Designing a nanobody against SigS

The target is the RNA polymerase sigma factor SigS from Cytophagales.

Target sequence: MSFEKDFIKTIQEKSGIINSICSAYFPKLDDFKDARQDVILQLWRSFPTFRSESKISTWIYKVALNTIIAKSKKVQKHKLNEPISQAHIDQISSSTDLLADGTQEFTWLVSKLDDCDKGIFMLLVEGYTNKEIALILNLTATNVSTRLNRLKNKLKDRYLNEYK

Starting nanobody, numbered sequentially rather than by an antibody scheme: QVQLQESGGGLVQAGGSLRLSCAASERTNSIHVYGWFRQAPGREREFLAQIGRIFGFTYYAESVKDRTTISRDNAKNTVYLEMNNLNADDTGIYFCAASHRPIRGPNSPVDYWGQGTQVTVSS

Modelled complex:
Amino acid sequence: MSFEKDFIKTIQEKSGIINSICSAYFPKLDDFKDARQDVILQLWRSFPTFRSESKISTWIYKVALNTIIAKSKKVQKHKLNEPISQAHIDQISSSTDLLADGTQEFTWLVSKLDDCDKGIFMLLVEGYTNKEIALILNLTATNVSTRLNRLKNKLKDRYLNEYK
Amino acid sequence: QVQLQESGGGLVQAGGSLRLSCAASERTNSIHVYGWFRQAPGREREFLAQIGRIFGFTYYAESVKDRTTISRDNAKNTVYLEMNNLNADDTGIYFCAASHRPIRGPNSPVDYWGQGTQVTVSS
Repeated sequence: MSFEKDFIKTIQEKSGIINSICSAYFPKLDDFKDARQDVILQLWRSFPTFRSESKISTWIYKVALNTIIAKSKKVQKHKLNEPISQAHIDQISSSTDLLADGTQEFTWLVSKLDDCDKGIFMLLVEGYTNKEIALILNLTATNVSTRLNRLKNKLKDRYLNEYK
Repeated sequence: QVQLQESGGGLVQAGGSLRLSCAASERTNSIHVYGWFRQAPGREREFLAQIGRIFGFTYYAESVKDRTTISRDNAKNTVYLEMNNLNADDTGIYFCAASHRPIRGPNSPVDYWGQGTQVTVSS
């Protein structure tokens, strides 16, 4: 299987994760599509160096969340003239829109959180530990703990009473 | 596709305590809350307690909050109900529940039910 075909198959199988993250941050369709394209391009860029050191889902969460959270995503210094074509990106984007398990049911809960806290919460929902979240988001464990404590207090009423 | 299995029911003496367990048999990342309900003979199903999966926020029915504790072991994917100072009115079938949305009170929708476990309080 060619390198490009292997990438496309891998990402199509996990497109639900990509869509779930992008939709949580960008509810407007055009922004969602732009974010998804950026995430796919960054996944392509890192695919040659991706190893089975972690689960594919963890790699996708790391790349997608850091792509979206980093405001300098549009900074050109790391932008490659990538070999993957727009047609391949479109092929991935046209796959089924199954969302990642666990995050879609909480989109209503997190709608007002800042981008970092959204990322922390989405990873917490998926069962990552504070140490794993810190590594994925390039934060200190202390920063993650502080943000989670603040988040817990902020979300208490929403978590218990979603229809008020 | 969440399957819930209760255990720990049976005969308990008045003034005693019960501890029920509910094992969830699959990954439950889409579950928002777990809860316990009970149904006495000839009565409607009654909400007892809920616990949130992520932060562990608890909510109790007023009628039982002073003697009831809900808890969860994330590693075992198991939810517990402890109730003290039992009386005859506590006799009934106790149900584990799970929902994708908060159980805000006794009439909230529940997405998954366990089979139930009988608790009988003798005087």

All structures and changes in binding described here are computed predictions, not measurements.

We begin with H32L in CDR1, where the binder's histidine rests against target F106 and Y159. The swap is predicted to be neutral for binding, so the starting design remains the running best. Leucine touches target L109 instead, and binder I54 picks up target F121. One set of hydrophobic contacts seems to substitute for another.

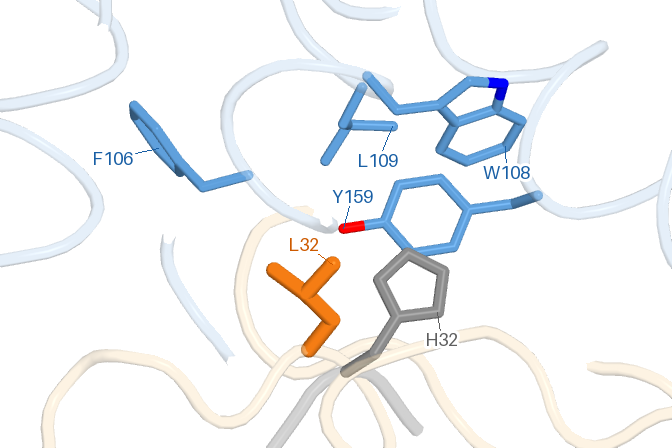
H32L near target F106, L109 and Y159, with the old side chain in gray, the new one in orange and target residues in blue. Dashes in these pictures mark polar contacts in a single prediction; the text counts only contacts that most of the models share.

The next swap is F57R in CDR2. This phenylalanine lies along a target helix, against K152, L155, K156 and Y159. Our model suggests that F57R hinders recognition of the target, and F57 stays. The variant cannot be placed reliably. Plausibly, arginine gives up aromatic packing while bringing a positive charge close to the target's lysines.

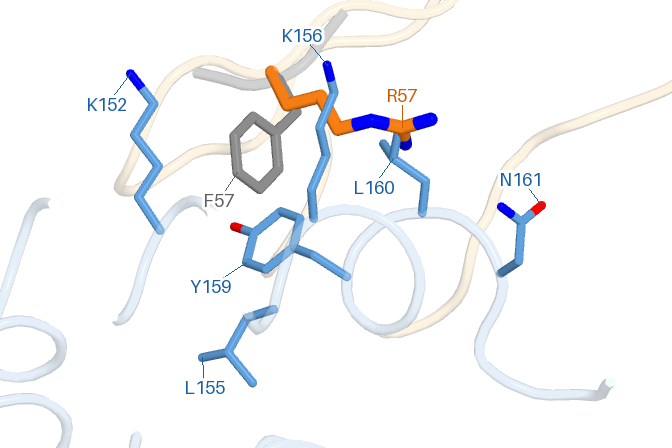
F57R laid onto the earlier pose, beside target K152, L155, K156 and Y159.

I31Y changes a CDR1 residue that has no consistent contact with the target. With this swap, the binder is expected to grip more loosely than the running best, so it is dropped. No dependable pose emerges, and the contacts do not explain the loss.

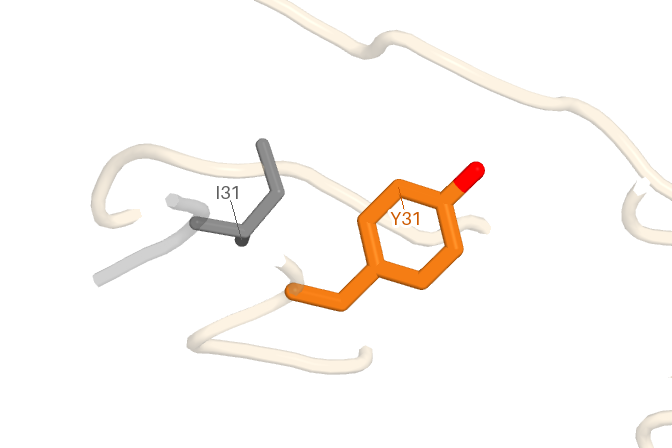
I31Y, with no target residue near enough to draw.

H32A returns to the binder histidine that touches target F106 and Y159. This binder is predicted to bind more loosely, and H32 stays. Its position on the target is uncertain. Since leucine is tolerated, alanine may simply be too small to fill the space or support the loop.

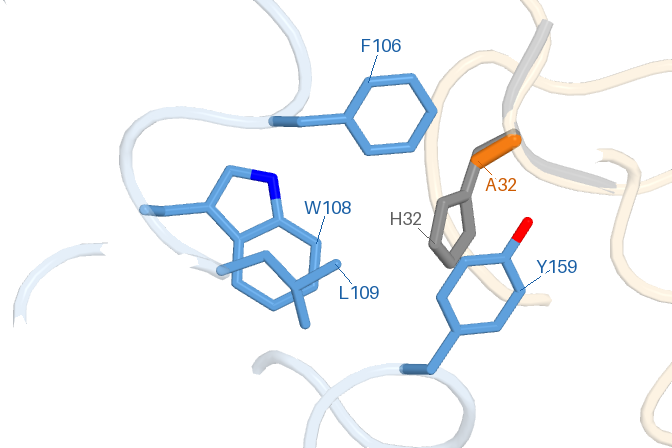
H32A laid onto the earlier pose, near target F106, L109 and Y159.

The following step pairs S30T in CDR1 with R53Q in CDR2. The serine only grazes target D101, G102 and E105, and the arginine brushes target F106 and V125. Predicted affinity after the pair is reduced, and neither swap is kept. The model finds no convincing arrangement, and we cannot tell which swap is responsible.

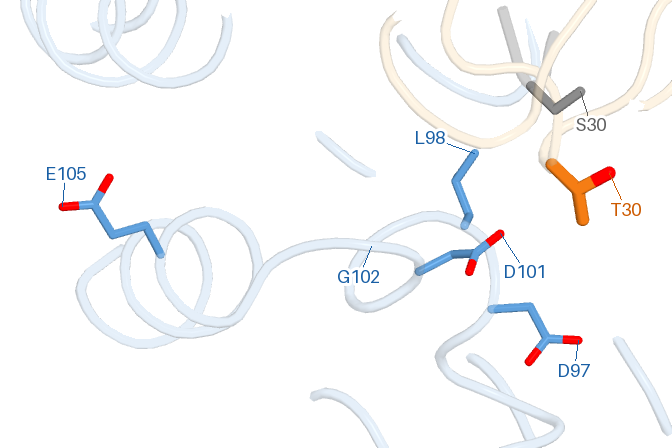
S30T near target D101, G102 and E105.

Now consider I54Y in CDR2, where the isoleucine sits against target L124 and V125. For the binder carrying I54Y, the modelled association is disfavored relative to the running best, so I54 stays. There is no trustworthy pose to inspect, but a long ring with a polar hydroxyl may fit poorly against this aliphatic patch.

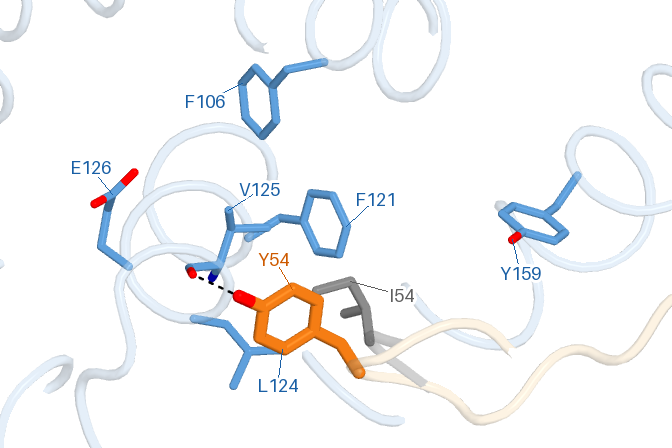
I54Y beside target F121, L124 and V125.

G52T adds a side chain to a CDR2 glycine that only just reaches target Y159. The swap is predicted to be favorable for binding, and it enters the running best. Threonine packs against Y159 and the pose shifts. Binder Q50 now hydrogen-bonds to target Y159 and touches target Y163, while binder I54 reaches target F121. The small branched side chain probably fills a gap and helps its neighbors settle.

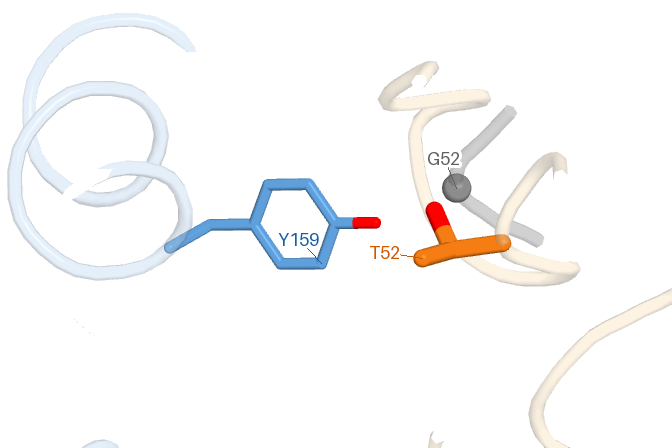
G52T next to target Y159.

On that design, R53W and I54Y are made together in CDR2. The arginine now hydrogen-bonds to the backbone of target V125, and the isoleucine touches target F121, L124 and V125. Our model suggests that the pair severely hinders recognition, and both swaps are discarded. No reliable pose is found. Bulky adjacent rings may crowd the patch and cost the hydrogen bond. I54Y is already unfavorable alone, but the share due to R53W is unknown.

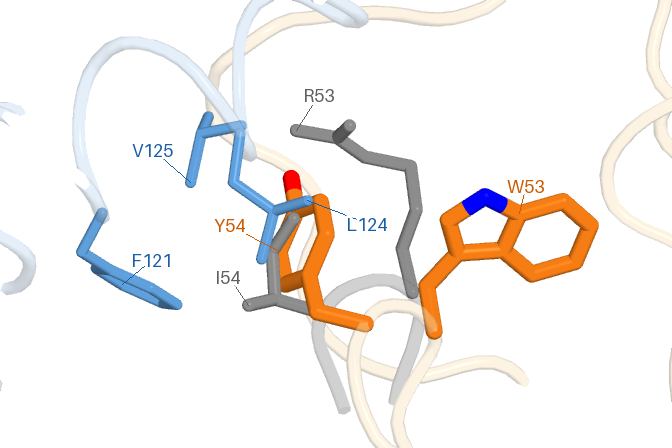
R53W and I54Y with target F121, L124 and V125.

Next is H32N, at a histidine that now touches only F106 on the target. Once the swap is made, the binder is expected to grip about as tightly as the running best, which keeps H32. Asparagine makes no lasting contact, binder I54 loses target F121, and binder R104 loses a salt bridge to target E162. With leucine and asparagine tolerated but alanine not, size may matter more here than any particular contact, although the pose has shifted between these steps.

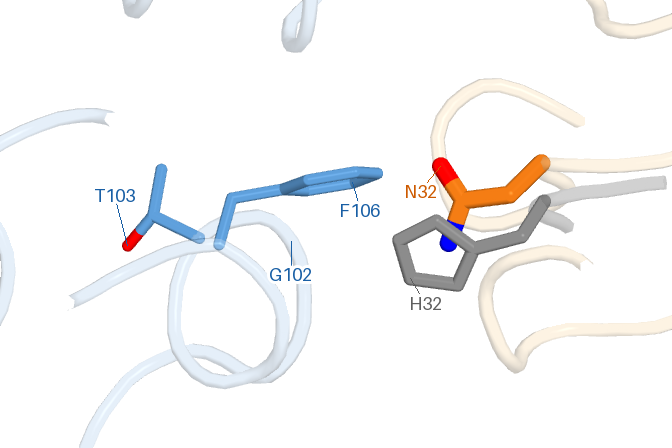
H32N near target G102, T103 and F106.

In CDR3, I103V comes together with G105R. The isoleucine lightly brushes target Y163, and the glycine has no regular partner. This binder is predicted to bind more tightly, and both swaps are carried forward. The pose shifts, placing the valine against target W108 and L109 and the arginine against target E162 and Y163. Binder R101 gains a salt bridge to target E105, and binder P102 meets target F106. In exchange, binder R104 leaves target E162 and Y163, and binder F55 leaves target L148. The gain may come from reseating the whole loop, and neither swap can be credited alone.

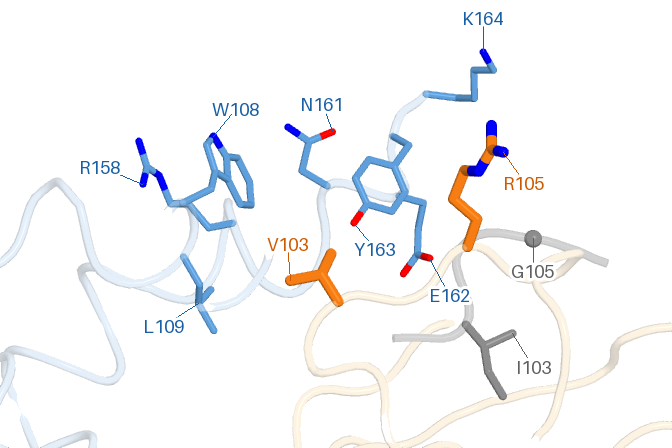
I103V and G105R, with the old binder laid onto the new pose, near target W108, L109, E162 and Y163.

Another pair is I54V in CDR2 with R101T in CDR3. The isoleucine contacts target F121, L124 and V125, and the arginine forms the salt bridge to target E105. Computed affinity is essentially unchanged, so the running best stands. Valine keeps L124 and V125 but loses F121, threonine touches E105, and binder R105 gains a backbone hydrogen bond to target Y163. The salt bridge appears dispensable, though the changes could offset each other.

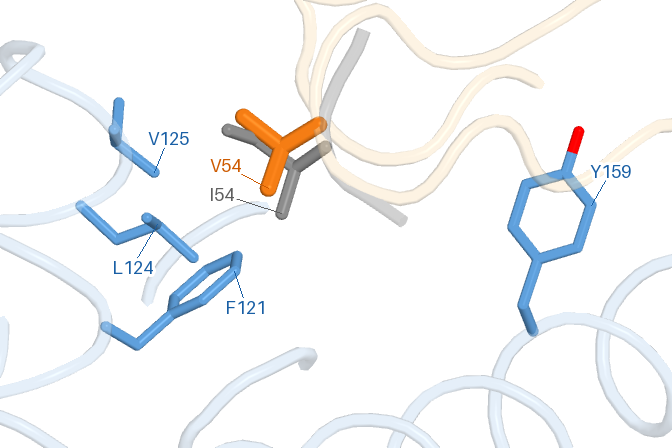
I54V beside target F121, L124 and V125.

N29I replaces a CDR1 asparagine that leans on target E126 and hydrogen-bonds to its backbone. For this binder, the predicted association is disfavored relative to the running best, and N29 stays. Isoleucine still touches E126, but its side chain cannot hydrogen-bond. That loss seems to outweigh gains elsewhere, where binder F55 recovers target L148 and binder R105 bonds to the backbone of target E162.

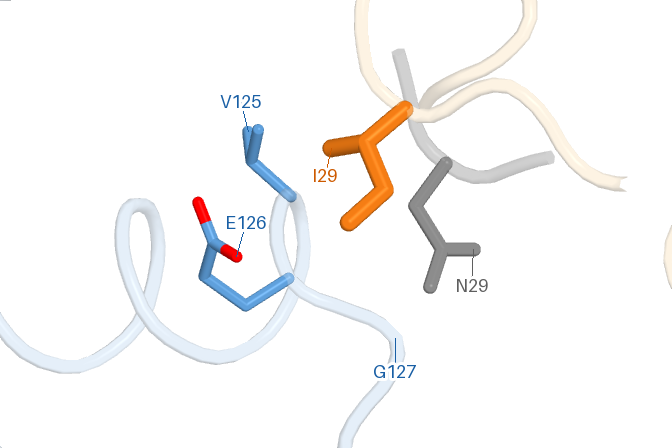
N29I beside target V125, E126 and G127.

F55D alters a CDR2 phenylalanine nestled among target F121, L124, L151 and K152. The swap is predicted to be strongly unfavorable for binding and is dropped. The model cannot settle on a pose. Despite the nearby lysine, this site is mostly hydrophobic, so losing the ring and burying a charge are both likely to be costly.

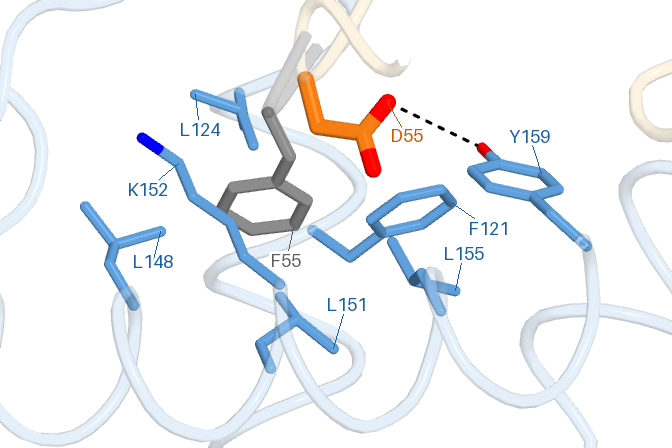
F55D among target F121, L124, L151 and K152.

F55S puts a small, uncharged polar residue in place of the same ring. Our model suggests that it greatly hinders recognition, so F55 stays. Again there is no credible pose. Because serine fares as badly as aspartate in broad terms, the missing hydrophobic bulk is a likelier explanation than charge alone.

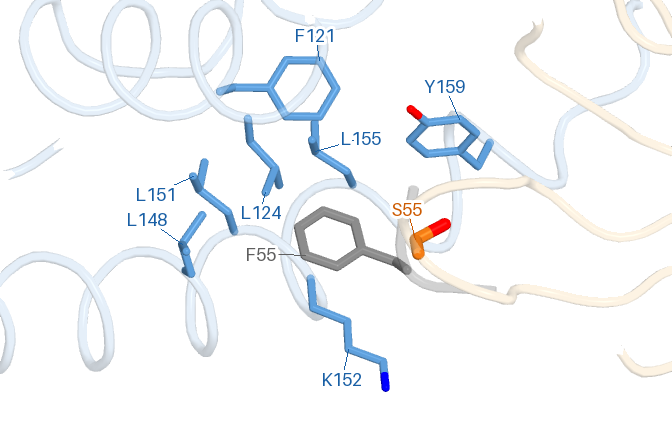
F55S laid onto the earlier pose, among target F121, L124, L151 and K152.

Y59F removes the hydroxyl from a CDR2 tyrosine that makes no persistent target contact. The binder is then expected to grip about as tightly as the running best, which retains Y59. Phenylalanine does touch target Y159, L160 and Y163, and the contacts do not explain why this brings no gain.

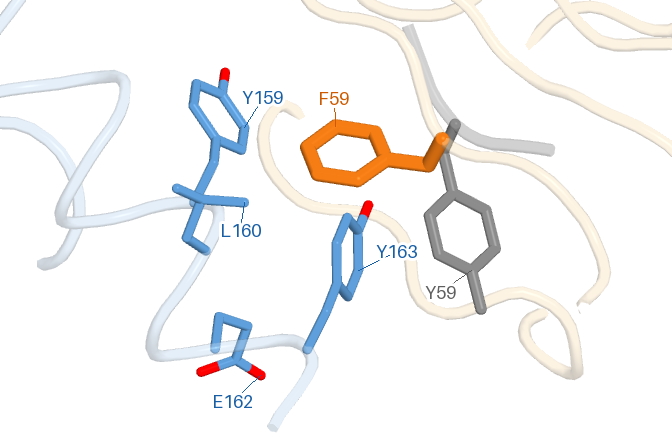
Y59F near target Y159, L160 and Y163.

P102F changes the CDR3 proline that rests on target E105 and F106. This binder is predicted to bind more tightly and becomes the running best. Phenylalanine keeps those partners and extends to target L109 and V125. Binder F102 and V103 each gain a backbone hydrogen bond to target E105, although V103 lets go of target W108 and L109. The ring probably fills hydrophobic space beyond proline's reach, while replacing proline frees the backbone and supplies an amide hydrogen for bonding.

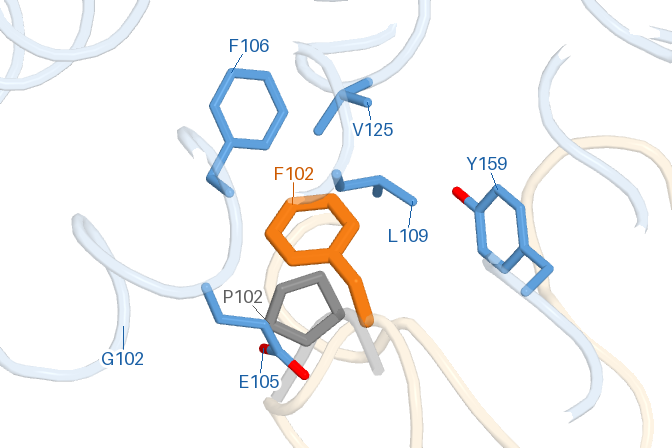
P102F with target E105, F106, L109 and V125.

The best design overall carries G52T, P102F, I103V and G105R. It is predicted to bind far better than the starting nanobody, with moderate confidence in the modelled interface.

Final sequence: QVQLQESGGGLVQAGGSLRLSCAASERTNSIHVYGWFRQAPGREREFLAQITRIFGFTYYAESVKDRTTISRDNAKNTVYLEMNNLNADDTGIYFCAASHRFVRRPNSPVDYWGQGTQVTVSS

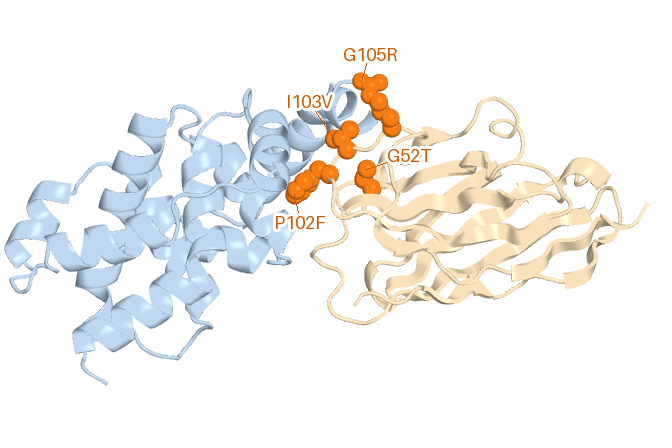
The final complex, with the target in pale blue, the binder in pale orange and side chains that differ from the start as orange spheres.

Against this target, the predictions favor hydrophobic side chains from CDR2 and CDR3 fitted to the helical surface. Binder F55 supplies a large nonpolar ring for target F121, L124 and L151, binder F57 lies against target K152, K156 and Y159, and binder F102 spans target F106, L109 and V125. Compact branched residues suit the spaces between, with binder T52 on target Y159 and binder I54, or perhaps valine, on target L124 and V125. Binder V103 and R105 are supported only as a pair.

The predictions also favor hydrogen bonds involving backbone atoms: binder N29 to target E126, binder R53 to target V125, and binder F102 and V103 to target E105. On the binder, they argue against small polar residues at 55, arginine at 57, tyrosine at 31 or 54, alanine at 32, and a side chain at 29 that gives up the hydrogen bond.